# Side-chain choices in a minibinder for Kirola

The binder covers a surface of Kirola, a protein from Nicotiana, where a strand near the start of the chain lies beside a helix near its end. The strand offers backbone hydrogen bonds, and the helix presents nonpolar side chains bordered by charged ones.

Target sequence: MGVKGKLIASVEVKCGGHPIHDIFHTNTHHICNISPGKIQKFDIHEGETVKVGSIVNWKYNDDGKDKICKQVIEAVDHEKKSITWKVIGGDLLELYNSFIITSSHDHQWTTWTFVYEKKTEDTPEPLVLLGFVLHVTKDIEGHLLK

Starting minibinder, 71 residues: EEEEEKLKKKEKKYPGKKSKKVKKVIKALIEFLRKLRKEGFKIISPEFRLEDEDEDEDEEIIIILTIRTLN

Predicted complex (target, then binder):
């Protein structure tokens, strides 16, 4: 009985998409230092890298509100430079029955894809979260360009 | 502004209660795009559609954005 939605946003990144992928895939712990006002904490439940089956936890501030998100990594595509993050806990599941995030990176683009089911018709589209990830992407870009 | 008018026209394609839902989503989208523009993003040809034209398929909201930074 929920309302399905898909939100796809491609943002141009002057540093190139692959270096941003490397931050999310290999050097994810750096994001807390790169974007500290937005992301306060990142944990991998097992291991030090993002890999299929890993469970990760984020503490983040979204539109002035502290939030948490628990995700399982469903896919890492080395050729397409993409990671699929399935939400399994935290604040998003108060509003959504399901929420799957794909970050992908090609040439001078980072693409964020949200595939979700809203709990009700009145649930807002996740535009606030999209704004959040766009700004984190910009912070990473700025870090990489110095 | 021309992009906002194109988005607003989309709500006319949908009957009844769907038109009301689409209007609400498009209003939120326009407000979001205005915020991004104020923050230095340029949005290129934003797309919105509500897919349910097949009788057997579930309703799905689809939004597609292409975004550049000006500097």
């Amino acid at each position: 009985m929920g309302v399905k939605g898909k939100l796809i946003a491609s943002v141009e990144v002057k540093c190139g998409g692959h270096p941003i992928h490397d931050i999310f895939h290999t050097n994810t712990h750096h994001i807390c230092n790169i974007s500290p006002g937005k992301i306060q904490k990142f944990d991998i439940h097992e291991g030090e890298t993002v890999k299929v089956g890993s469970i990760v936890n984020w503490k983040y501030n979204d539109d002035g509100k502290d939030k948490i998100c628990k995700q399982v990594i469903e896919a890492v595509d080395h050729e397409k430079k993409s990671i699929t993050w399935k939400v399994i806990g935290g604040d998003l599941l108060e509003l959504y029955n399901s929420f799957i995030i794909t970050s992908s990176h090609d040439h001078q683009w980072t693409t964020w894809t949200f595939v979700y089911e809203k709990k009700t018709e009145d649930t807002p589209e996740p535009l606030v979260l999209l704004g959040f990830v766009l700004h984190v992407t910009k912070d990473i870009e700025g870090h990489l360009l110095k | 502004e021309e992009e906002e008018e194109k988005l607003k026209k989309k709500e006319k394609k949908y009957p009844g209660k769907k038109s009301k839902k689409v209007k609400k989503v498009i209003k939120a989208l326009i407000e979001f795009l205005r915020k991004l523009r104020k923050e230095g993003f340029k949005i290129i040809s934003p797309e919105f559609r509500l897919e349910d034209e097949d009788e057997d398929e579930d309703e799905e909201i689809i939004i597609i954005l292409t975004i550049r930074t000006l500097n």

The binder's second strand pairs with the target strand through I61, I63, L65 and I67, while binder F32, L36, E39 and F41 face the target helix. All structures and binding outcomes here are computed, not measured. Each variant is compared with the baseline, the best design up to that point.

## E59N, I67E and T69H

E59N, I67E and T69H are together disfavored by the calculation, so the baseline stays. Binder I67 rests against target V11 and L134; glutamate keeps V11 but loses L134. Placing a charge on this nonpolar patch plausibly costs more than binder H69 gains by hydrogen bonding to target K138.

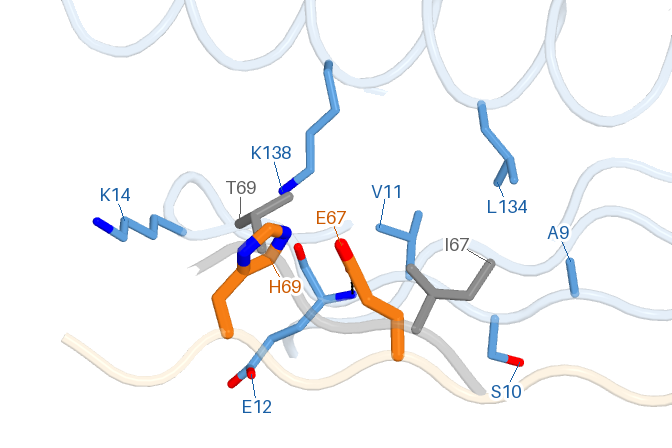
I67E and T69H near target V11, L134 and K138, with old side chains gray, new ones orange and target residues blue. Each close-up shows one of several predicted models, with close polar atoms joined by dashes; the discussion ignores those that don't recur across predictions.

## D58Q, I64M and L65P

The variant with D58Q, I64M and L65P is strongly disfavored and is dropped. Binder L65 makes backbone hydrogen bonds to target I8 and S10, which vanish with proline, a residue lacking an amide hydrogen. Broken strand pairing is a likely cause, although position 58 also loses its salt bridge to target K4, and position 64 its contact with target I8.

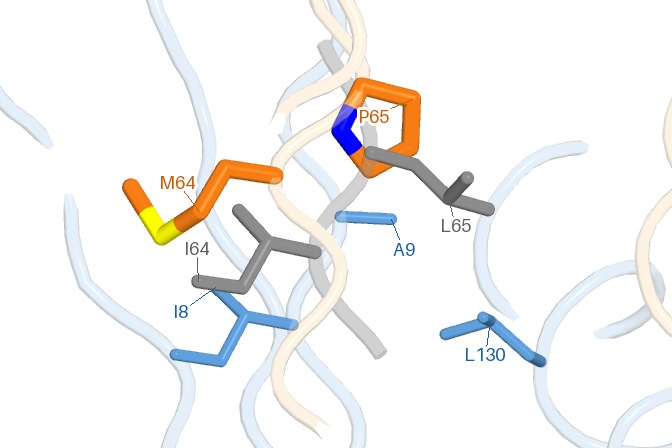
L65P and I64M beside target I8, A9 and L130.

## D58G, E60D and I63L

With D58G, E60D and I63L, the design is disfavored, and none is kept. Binder L63 preserves the pairing with target K6 and I8 and the contact with target L7. The cost may lie around target K4: glycine gives up the salt bridge, and the shorter binder D60 only grazes K4, whereas E60 lies against target K4 and G5.

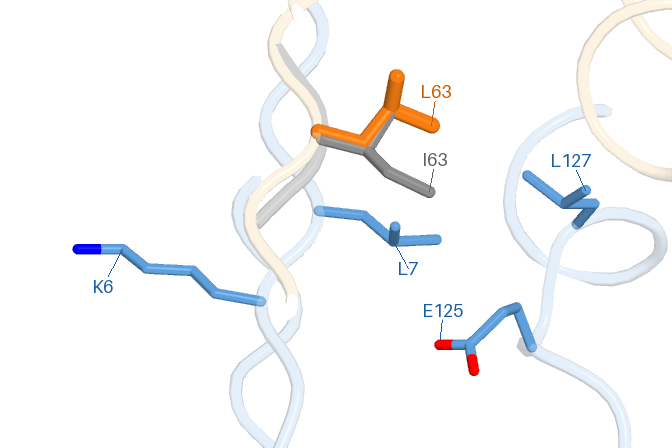
I63L with target K6, L7, E125 and L127.

## K35G, E39M and I64V

K35G, E39M and I64V are about neutral and are not adopted. Binder M39 still lies against target H135 without glutamate's hydrogen bond, suggesting that bond is dispensable. Binder V64 still reaches target I8, and position 35 has no lasting contact either way.

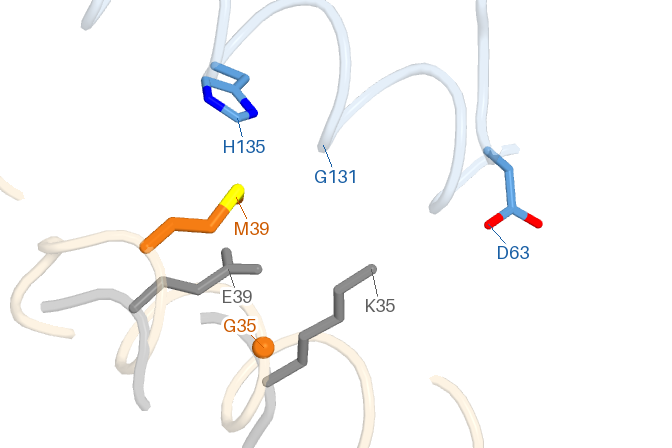
E39M and K35G with target D63, G131 and H135.

## K24D, E59I and L65I

Combining K24D, E59I and L65I makes little difference, and the baseline stands. Binder I65 pairs with target I8 and S10 and touches A9 just as leucine does, as expected for a residue comfortable in strands. Salt bridges from binder K24 and K21 to target D122 and E121 disappear, so they seem inessential, though new backbone pairing between binder T69 and target E12 may compensate.

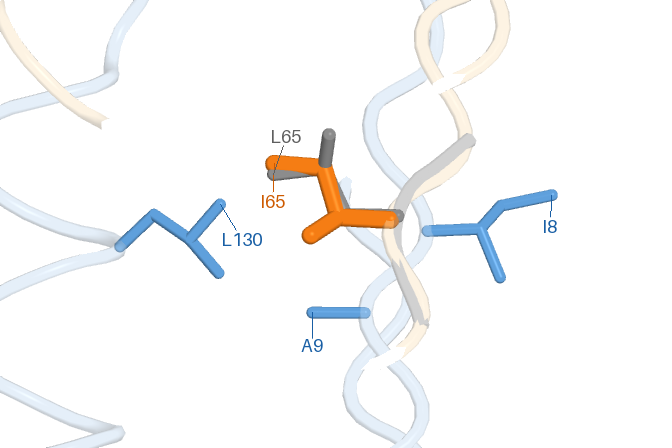
L65I beside target I8, A9 and L130.

## E39D, E60D and L65Q

The set E39D, E60D and L65Q is disfavored by the calculation and discarded. Binder Q65 pairs with target K6 and I8 instead of I8 and S10, meaning that the strand has slipped in register. A polar side chain may fit poorly in leucine's place beside target A9. Binder D60 also loses packing, while D39 retains its contacts with target H135.

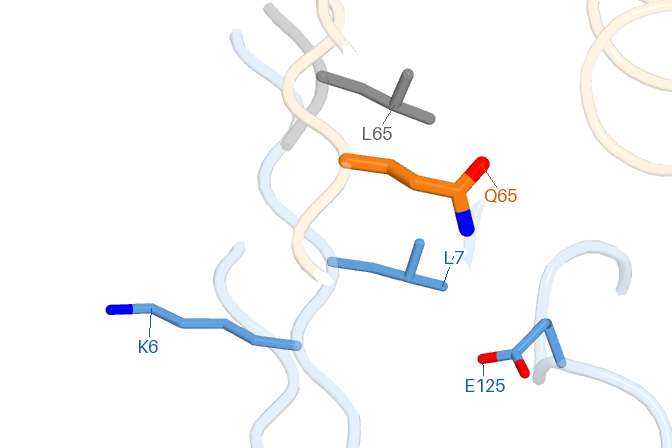
L65Q near target K6, L7 and E125, with the old binder superimposed on the new pose.

## K21F, E53L and I67L

K21F, E53L and I67L are favored by the calculation, and all three enter the baseline. Position 21 trades a salt bridge with target E121 for packing against target M1 and G2. Binder L67 keeps isoleucine's contacts, L53 only brushes target K4, and binder F41 now reaches target V11 and L134. Broader nonpolar contact could explain the gain, but no single substitution can take the credit.

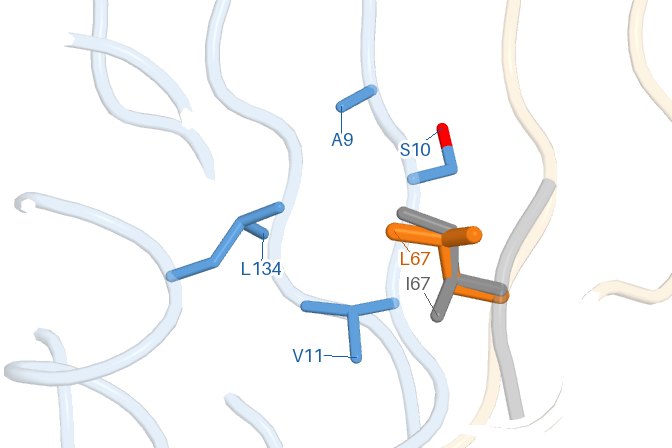
I67L among target A9, S10, V11 and L134.

## F21Y, L65I and L67Y

Together, F21Y, L65I and L67Y are strongly disfavored, leaving the baseline in place. The binder shifts: Y21 moves to target V3, K118 and E121, while positions 65 and 67 lose backbone bonds to target I8 and E12, respectively. Since L65I is tolerated in an earlier variant, the tyrosines are likelier causes. Binder Y67, which leaves target V11, may be too bulky for its site.

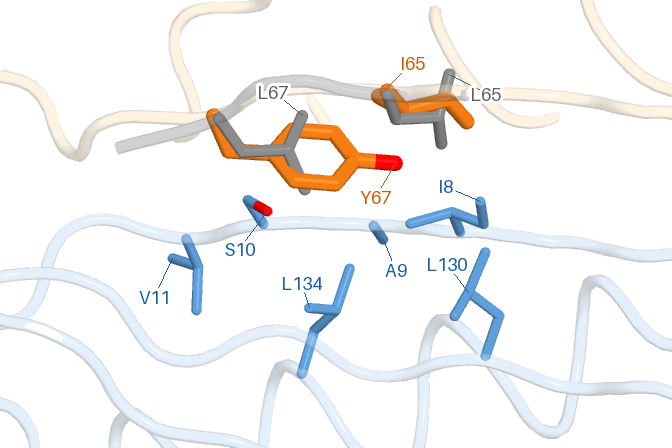
L67Y and L65I with target I8, A9, S10, V11 and L134.

## D56K, E59V and I61V

The variant carrying D56K, E59V and I61V is favored and becomes the baseline. Position 59 exchanges a backbone bond to target G2 for packing against target M1. Binder V61 loses touch with target G2 but stays paired with target K4 and K6, and K56 makes no lasting contact. Valine's preference for strands, or reduced repulsion within this acidic binder segment, may help; the contacts alone do not settle it.

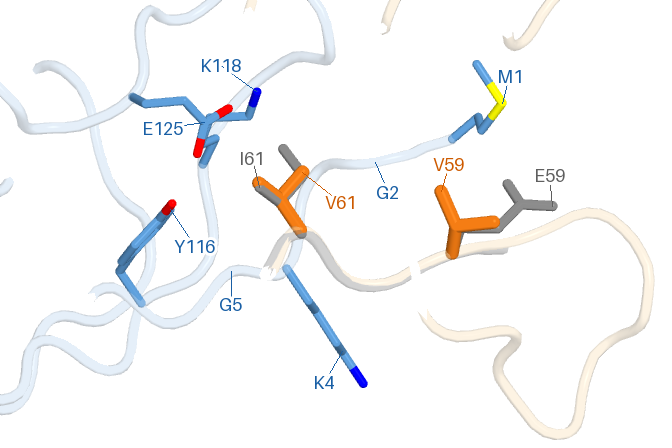
I61V and E59V near target M1, G2, K4 and E125.

## I44L, E57G and D58N

I44L, E57G and D58N come out level with the baseline and are not retained. Positions 44 and 57 remain at the margin of the interface. Binder N58 loses aspartate's hydrogen bond to the target G2 backbone, while binder V59 gains a backbone bond to target M1, perhaps an even trade.

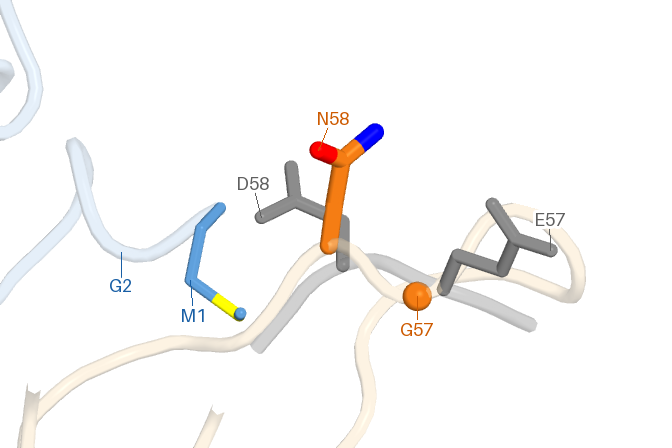
D58N and E57G beside target M1 and G2.

## V59M, E60W and L65S

V59M, E60W and L65S are heavily disfavored and go no further. Binder S65 keeps the backbone pairing but loses leucine's packing on target A9, suggesting that pairing alone is insufficient. The other substitutions may contribute: binder W60 leaves target K4 for K6 and V115, and position 59 moves from target M1 to G2.

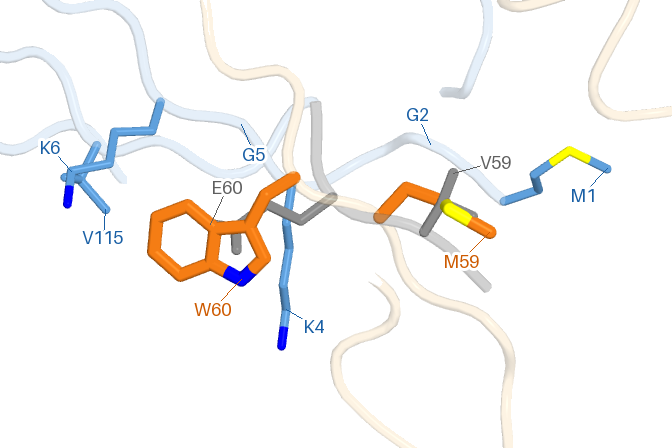
E60W and V59M with target M1, G2, K4, K6 and V115.

## F32N, E39D and E57D

F32N, E39D and E57D are neither favored nor disfavored, so the baseline holds. Binder F32 spans target L127, L130 and G131, whereas asparagine reaches only L127. Binder L29 gains contact with that same leucine, which may cushion the loss of the ring. Binder D39 keeps the hydrogen bond to target H135.

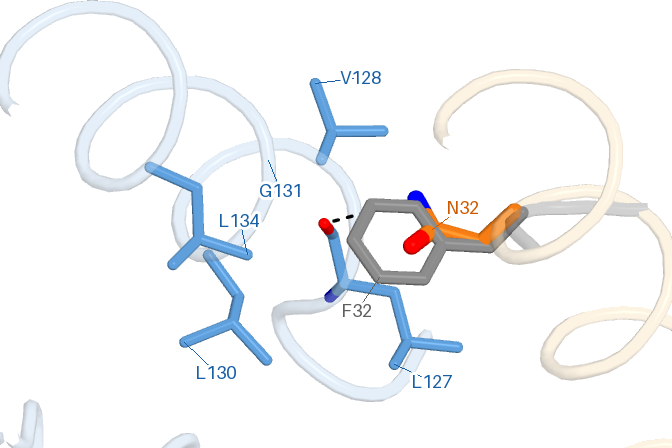
F32N facing target L127, L130 and G131.

## F32L, E60D and L67Q

With F32L, E60D and L67Q, the design is strongly disfavored and set aside. No reliable arrangement of the complex emerges, so contacts cannot explain the result. A polar residue at binder position 67 and E60D both recur from earlier disfavored variants, making either a reasonable suspect.

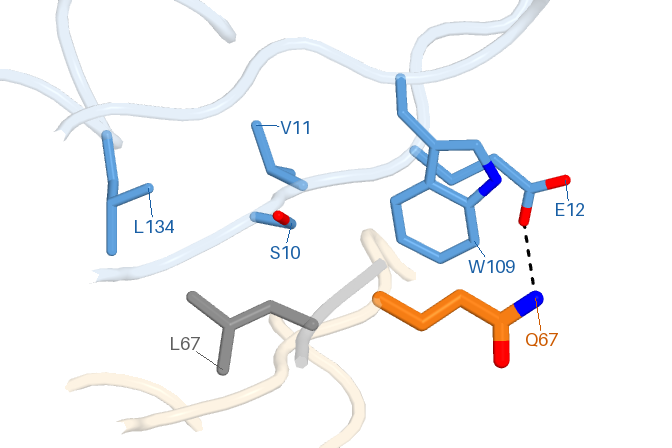
L67Q with target S10, V11, E12 and L134.

## F21K, F32W and V61Y

F21K, F32W and V61Y are disfavored by the calculation and are not carried forward. Binder W32 extends to target L134, and Y61 hydrogen bonds to target Y116 and E125. However, position 61 loses its backbone pairing with target K4, and position 21 gives up target M1 and G2 while regaining its salt bridge. The added contacts apparently do not repay these losses.

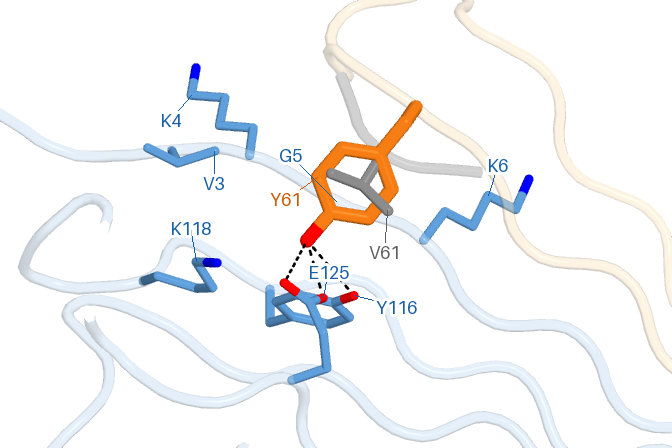
V61Y among target K4, G5, K6, Y116 and E125.

## K24A, F32N and R68Q

K24A, F32N and R68Q leave the outcome essentially unchanged, and the baseline is kept. Binder A24 loses the salt bridge to target D122, and Q68 replaces the one to target E12 with a hydrogen bond. Binder N32 and L29 again share target L127. Neither these charges nor the ring appears essential.

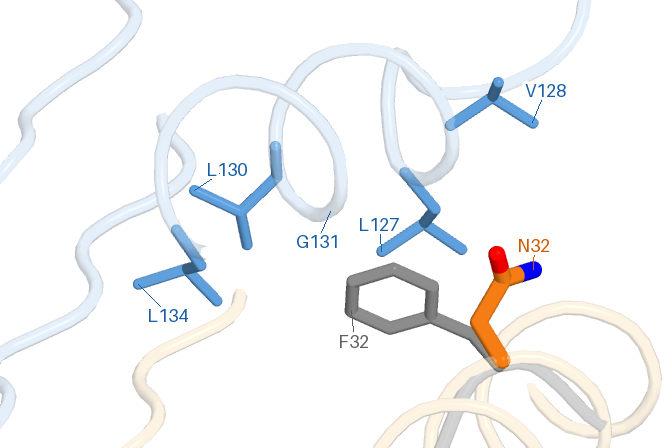
F32N alongside target L127, L130, G131 and L134.

## G40D, F41H and T66N

The combination of G40D, F41H and T66N is strongly disfavored and is not adopted. Binder F41 sits among target V11, L134, H135 and K138, whereas the more polar histidine only skims V11 and K138. Losing this nonpolar link between target strand and helix is a plausible cause. Yet position 66 also loses target W109, and replacing binder G40 may strain its loop.

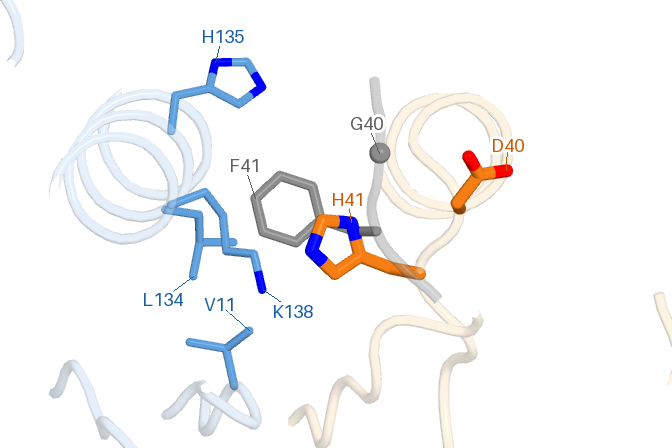
F41H and G40D near target V11, L134, H135 and K138.

## The resulting design

The best design overall carries K21F, E53L, D56K, E59V, I61V and I67L. The calculation favors it over the start and predicts its interface with confidence.

Final sequence: EEEEEKLKKKEKKYPGKKSKFVKKVIKALIEFLRKLRKEGFKIISPEFRLEDLDEKEDVEVIIILTLRTLN

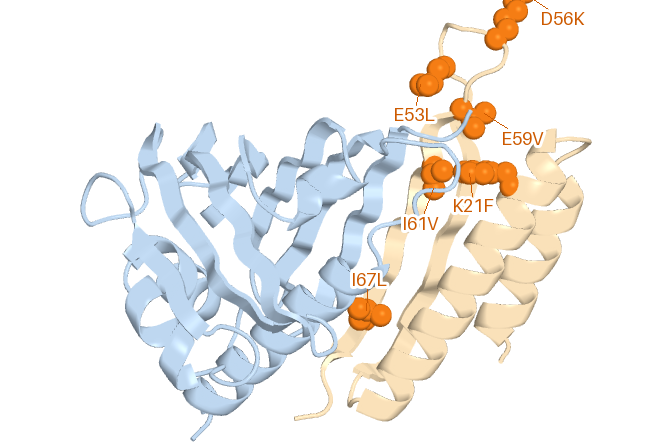
The final complex, with the target pale blue, the binder pale orange and side chains that differ from the start as orange spheres.

## What Kirola asks of a binder

The predictions favor a binder strand paired in register with target K4 through E12, using aliphatic side chains at binder positions 61, 63, 65 and 67. They favor keeping binder F41 and L67 against target V11 and L134. Near the target's first residues, the preferred design has nonpolar F21 and V59 and retains E60. Because substitutions come in groups, each of these assignments is an inference.

Binder positions 24, 39 and 68 appear more forgiving, and position 32 accepts asparagine. The predictions argue against proline or polar residues at binder position 65, polar or charged residues at 67, tyrosine at 61 or 67, histidine at 41, and aspartate or tryptophan at 60.